User: The target is a GFA family protein from Alphaproteobacteria: MSAREPSCGCGRIRPHCSGAPVRISVCHRLECRKRAGSAFGAQARFLKANVETWGEPSAFARRGDEGSIATFRFCANCGSTVWRKADSDEERIAVAIGAFANPAFPQPRFSVYEARKRARVAFDERPPVEHER

The starting binder is a nanobody: QVQLQESGGGLVQAGGSLRLSCAASAALSSFDSVGWYRQAPGKERAAAAAANSRGNTYAADSVKGRFTISRDNAKNTVYLQMNSLKPEDTAVYYCAAFELFSSGGNYWGQGTQVTVSS

Predicted starting complex, target first:
């Protein structure tokens, strides 16, 4: 199985991700856009057992609308968020797609919270993307 | 609050060996990563060796084959066996334990000096 080493912008935070991501998605929630500084958030979920990390990440915890806690791990030196862990998802870690910095990284198959999506954002539908409001 | 206490540092001649110990105030299984980080004069702190809760280990290229991390879960203690020491290994060595996949924290020891003379 392939292994990947995404990183923060300066390289100090370097997870090792083995195996394929179990889900790749974009998120149009306003909070995801603010966190990402982008028109949408984009993340790949891996099984927690397949992710190891080295380096000293900082943490920011946020309570969601349903009361669960999500913790974002970021580099205090360069500001990049590298992964997120939700208390409601015991088995998976969401890694920021941009941390891979790889144009061949697999494309998203899910686009969620599209009630908030900017109208000019569109995706390649080959293969089809599952759209969720 | 988790506390980590290092011991075993000191002065050693090149080619020699040292064993560092780190006693944790919590069960080692409560951490996603335990390990040793070092900071040489004028350099940034960097990982030397680490282990996850499943026993998989990492060692920096500069220490592969010479440094071995191990743990004793009954004593809540992490060890670093350092063999074939070189003057370049001179640094303050810190024990670290991280709760990386939860809202938990990063915990550090106070550091122990290792000095390798030629």
């Amino acid at each position: 199985m392939s292994a990947r080493e995404p990183s923060c912008g300066c390289g100090r935070i370097r997870p090792h991700c083995s195996g394929a991501p179990v889900r790749i998605s974009v998120c149009h929630r306003l909070e995801c856009r603010k966190r990402a500084g982008s028109a949408f958030g984009a993340q790949a979920r891996f099984l927690k057992a397949n992710v190891e990390t080295w380096g000293e990440p900082s943490a920011f915890a946020r309570r969601g609308d349903e009361g669960s806690i999500a913790t974002f791990r970021f580099c205090a030196n360069c500001g990049s968020t590298v992964w997120r862990k939700a208390d409601s998802d015991e088995e998976r870690i969401a890694v920021a797609i941009g941390a891979f910095a790889n144009p061949a990284f697999p494309q998203p198959r899910f686009s969620v919270y599209e009630a908030r999506k900017r109208a000019r954002v569109a995706f390649d539908e080959r293969p089809p993307v599952e759209h969720e409001r | 609050q988790v506390q980590l206490q290092e011991s075993g540092g000191g002065l050693v001649q090149a080619g020699g060996s040292l064993r560092l110990s780190c006693a944790a105030s919590a069960a080692l299984s409560s951490f996603d990563s335990v390990g040793w980080y070092r900071q040489a004069p004028g350099k940034e702190r960097a990982a030397a060796a680490a282990a996850n809760s499943r026993g998989n280990t990492y060692a920096a290229d500069s220490v592969k084959g010479r440094f071995t991390i191990s743990r004793d879960n009954a004593k809540n203690t992490v060890y670093l066996q350092m063999n074939s020491l070189k003057p370049e290994d001179t640094a303050v060595y810190y024990c670290a334990a991280f709760e990386l996949f939860s809202s938990g924290g990063n915990y550090w020891g106070q550091g122990t000096q290792v000095t390798v003379s030629s």

Where do they meet?

Expert: The binder's CDR2 sits against target E52 and W54, while its CDR3 backbone hydrogen-bonds to target R73. Numbering is sequential along each chain, not by an antibody scheme. All structures and binding outcomes here are computed, not measured.

User: Binder S33 in CDR1 grazes target T53 and W54, and S103 in CDR3 grazes target T71. Is binding better or worse after S33R with S103H?

Expert: Far worse, in the prediction. No reliable pose emerges, and neither substitution can be blamed alone.

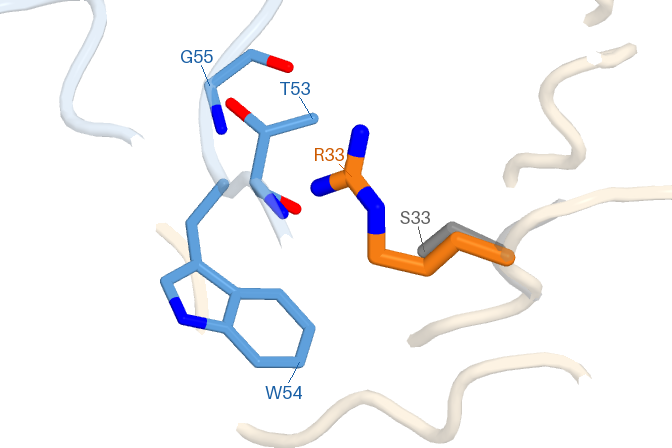
S33R overlaid on the earlier pose, with the old side chain gray, the new one orange, and target T53, W54 and G55 blue. These views use one predicted model apiece and draw its polar contacts as dashes; only those that persist from model to model count as bonds in the text.

User: Binder A50 in CDR2 rests on target W54, and the backbone of E99 in CDR3 bonds to target R73. Does binding rise after A50L with E99D?

Expert: No, predicted binding falls. The binder's placement is too uncertain to show why.

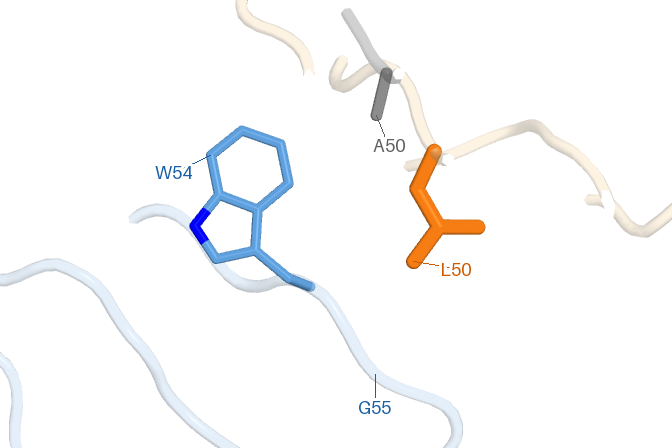
A50L beside target W54 and G55.

User: Binder F101 in CDR3 nestles among target K48, V51, W83, K85 and I93. Does F101Y compromise binding?

Expert: Yes, it is expected to, and the pose is unresolved. The added hydroxyl may fit poorly where the ring sits.

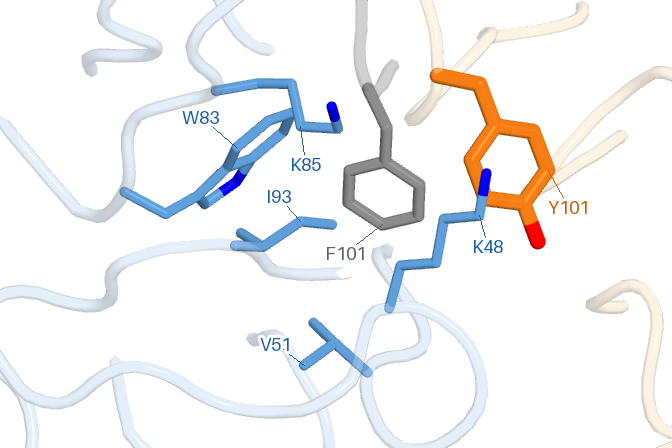
F101Y among target K48, V51, W83, K85 and I93.

User: Binder R54 in CDR2 touches target A49 and bonds to its backbone, while binder S33 skims target T53 and W54. What does S33W with R54F do to the complex?

Expert: It greatly weakens the modelled complex, leaving no dependable pose. Phenylalanine cannot make arginine's hydrogen bond, though tryptophan's bulk could also matter.

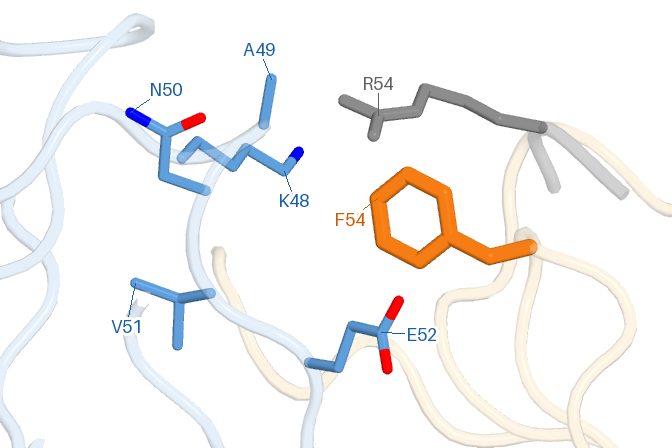
R54F near target K48 through E52.

User: Is binding better or worse with S33E alone, replacing that light touch on target T53 and W54?

Expert: Better, by prediction, so this design becomes the incumbent, the best so far and the base for further substitutions. Binder E33 lies against target W54 and hydrogen-bonds to the target G55 backbone, probably because it reaches farther than serine.

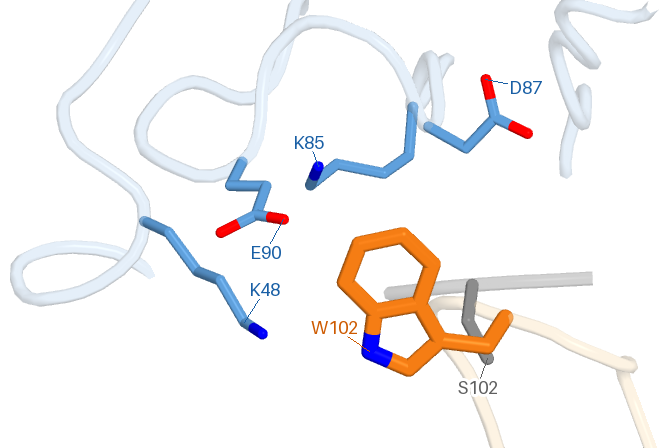
S102W, a separate substitution, near target K48, K85, D87 and E90.

User: That separate substitution belongs before S33E, on the starting design, where the backbone of binder S102 in CDR3 bonds to target R73. Does binding rise after S102W?

Expert: No, predicted binding falls far below the start, with no trustworthy pose. The large ring may crowd the loop. Only S33E carries forward.

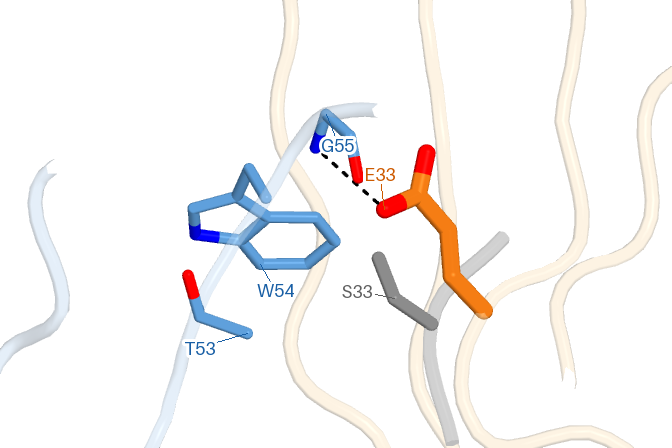
S33E beside target T53, W54 and G55.

User: In the incumbent, N52 in CDR2 leans on target W54. Does N52Y compromise binding?

Expert: Yes, severely, according to the prediction. No clear pose remains to explain it.

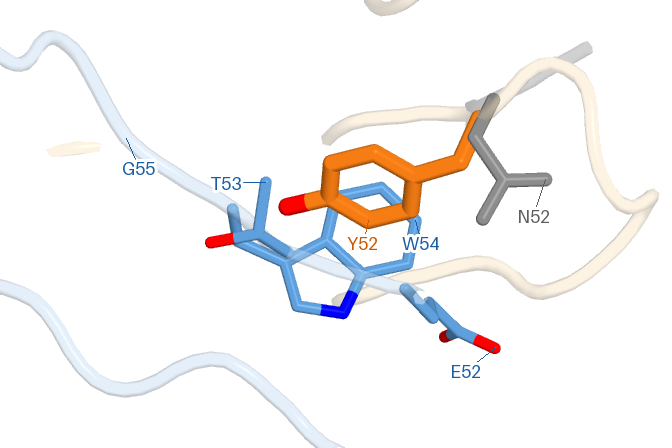
N52Y overlaid on the earlier pose, near target E52 through G55.

User: Binder E33 contacts target W54 and G55, and binder F101 touches target K48, V51, T53, W83 and I93. What does E33H with F101E do to the complex?

Expert: It strengthens the computed complex, and both substitutions enter the incumbent. Binder H33 hydrogen-bonds to the target backbone at T53 and G55 while resting on W54. Binder E101 forms salt bridges with target K48 and K85, suggesting that this partly greasy patch rewards a charge matched to its lysines. This design alone cannot divide the credit.

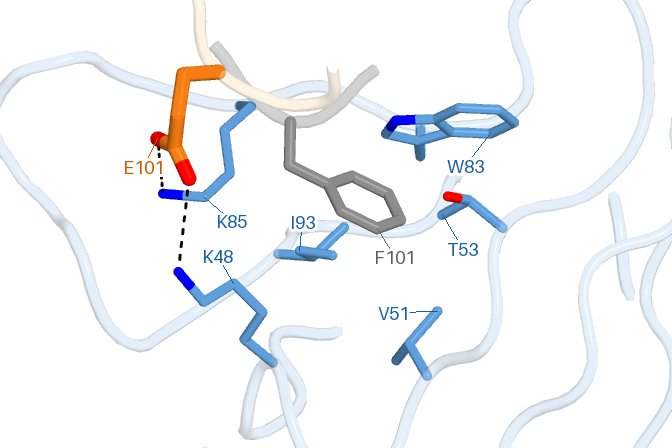
F101E among target K48, V51, T53, W83, K85 and I93.

User: Binder N52 still leans on target W54. In this new background, is binding better or worse after N52Y?

Expert: Far worse again, in the model, and without a settled pose. Tyrosine may be awkwardly large here.

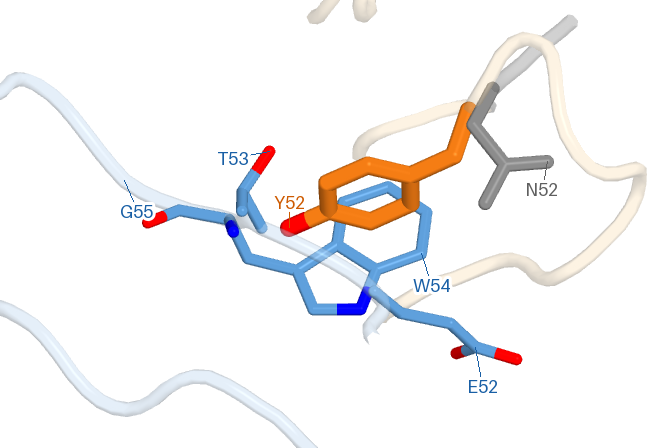
N52Y superimposed on the earlier pose, beside target E52 through G55.

User: Binder H33 holds the target backbone at T53 and G55 and touches W54. Does binding rise after H33E?

Expert: No, predicted binding drops sharply, and no reliable placement emerges. With binder E101 present, histidine appears to suit this spot better than glutamate.

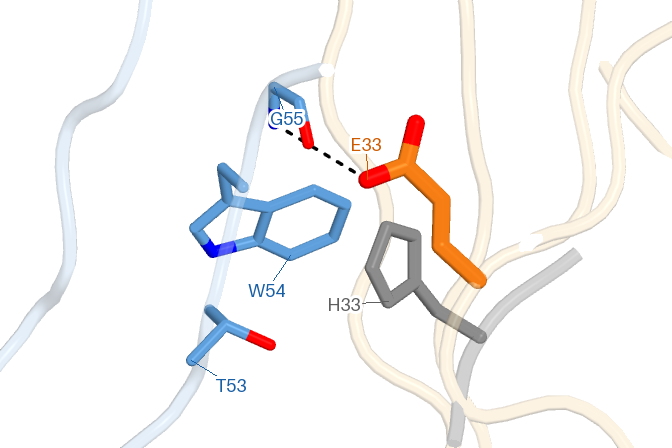
H33E beside target T53, W54 and G55.

User: Binder N56 in CDR2 touches and hydrogen-bonds to target E52. Does N56D compromise binding relative to the incumbent?

Expert: Yes, the predicted loss is large. Binder D56 touches target W54 but puts a negative charge near target E52, so repulsion is the likely cause. Binder R54 also loses its hold on target K48 and A49.

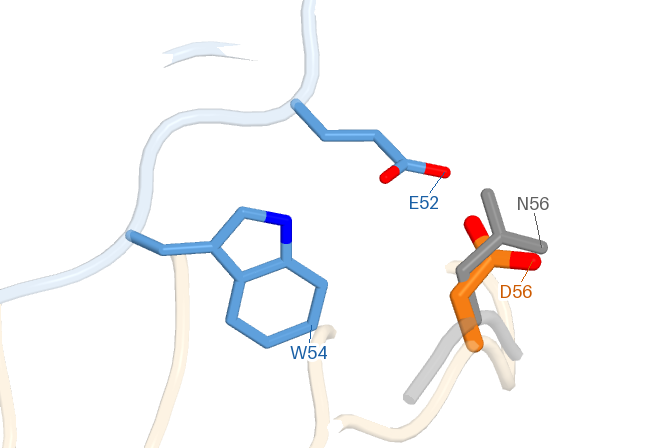
N56D beside target E52 and W54.

User: Binder Y58 in CDR2 lies against target W54. What does Y58R do to the complex?

Expert: It strengthens the modelled complex and joins the incumbent. Binder R58 keeps the contact with target W54, adding a salt bridge to target E5 and a hydrogen bond to the target R14 backbone. These gains seem to outweigh the nearby positive charge of R14.

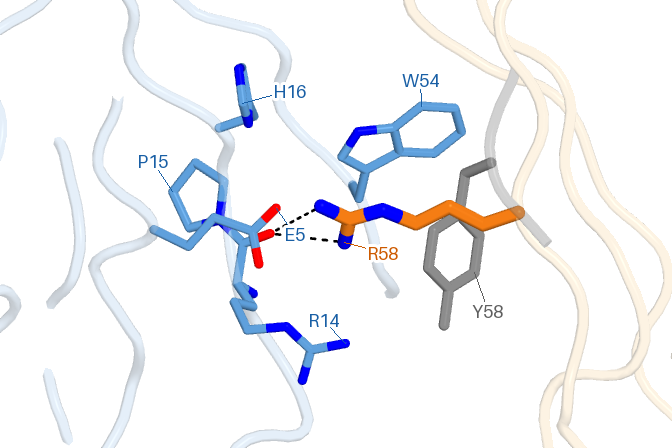
Y58R among target E5, R14, P15, H16 and W54.

User: Binder R54 now bonds to the target backbone at K48, A49 and V51, and binder E101 pairs with target K48 and K85. Is binding better or worse after R54N with E101F?

Expert: Far worse, as computed. Binder N54 only brushes target E52, and binder F101 makes nonpolar contacts in place of the salt bridges. Losing both sets of polar anchors probably explains the drop.

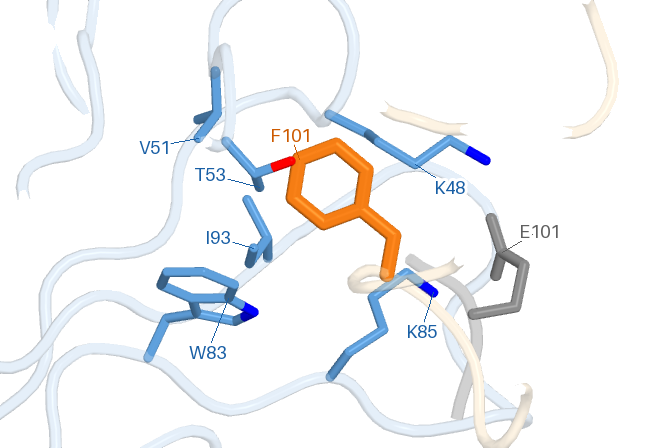
E101F among target K48, V51, T53, W83, K85 and I93.

User: Binder N52 bonds to target E52 and touches target W54, while binder E101 bridges the two target lysines. Does binding rise after N52Y with E101F?

Expert: No, it is predicted to fall. Binder Y52 finds room against target E52 and T53, bonding to the latter's backbone. However, binder H33 loses its bonds to the target backbone, and the lysine salt bridges disappear. Either loss could contribute.

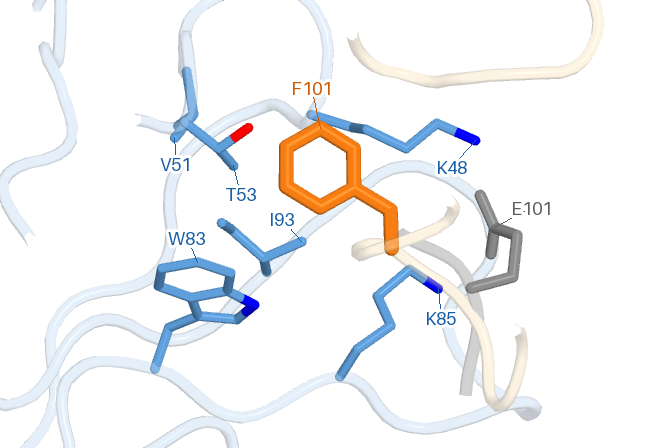
E101F near target K48, V51, T53, W83, K85 and I93.

User: Does E101F alone, replacing the partner of target K48 and K85, compromise binding?

Expert: Yes, expected binding is weaker. Binder F101 settles against target K48, V51, T53 and I93, but that packing apparently cannot replace the salt bridges. This isolates a benefit of glutamate in the incumbent.

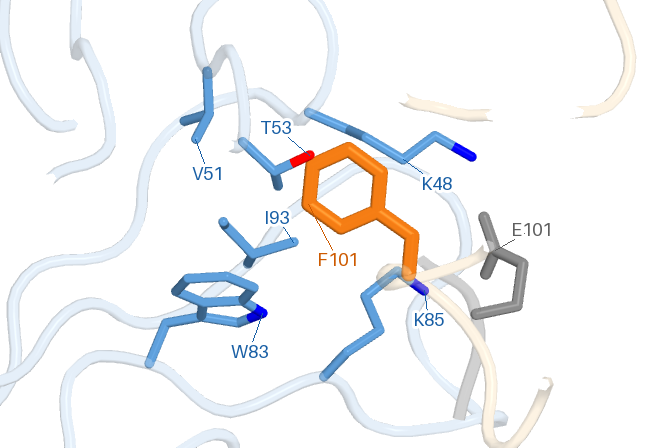
E101F with target K48, V51, T53, W83, K85 and I93.

User: Binder H33 still contacts target T53, W54 and G55. With binder R58 in place, what does H33E do to the complex?

Expert: It weakens the predicted complex. Binder E33 keeps only the bond to the target G55 backbone, and the salt bridge from binder R45 to target E56 also goes. Histidine probably does better by combining ring packing with two backbone bonds.

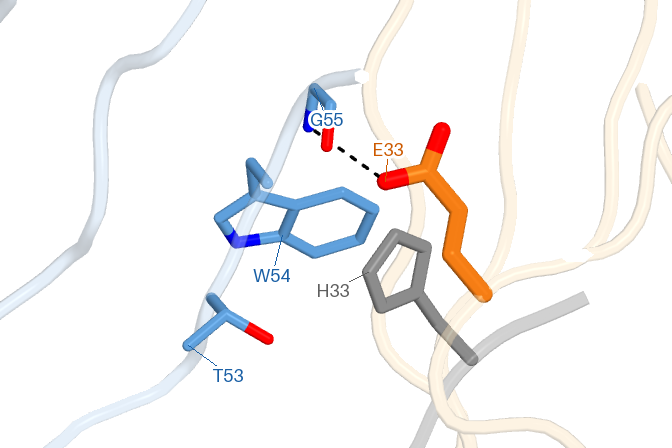
H33E near target T53, W54 and G55.

User: Which design is best overall?

Expert: The one carrying S33H, Y58R and F101E, which is predicted to bind far better than the start and has a confidently modelled interface: QVQLQESGGGLVQAGGSLRLSCAASAALSSFDHVGWYRQAPGKERAAAAAANSRGNTRAADSVKGRFTISRDNAKNTVYLQMNSLKPEDTAVYYCAAFELESSGGNYWGQGTQVTVSS

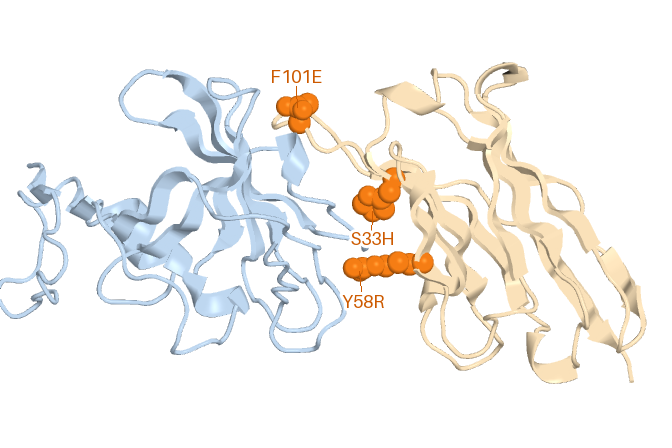
The final complex, with the target pale blue, the binder pale orange, and side chains that differ from the start as orange spheres.

User: What does this target want from a binder?

Expert: The predictions favor matched charges and hydrogen bonds to the target's backbone. On the binder, that means histidine at 33 against target T53 to G55, glutamate at 101 between target K48 and K85, and arginine at 58 reaching target E5 while covering target W54.

They also favor keeping binder N52 and N56 as neutral partners for target E52, and a small serine at 102 in the CDR3 stretch whose backbone holds target R73. Binder A50, R54 and E99 look worth keeping too, although they change only in paired substitutions.

They disfavor a negative charge at binder position 56, bulky aromatics at 52 or 102, and phenylalanine or tyrosine at 101 in place of the charged partner for the target's lysines.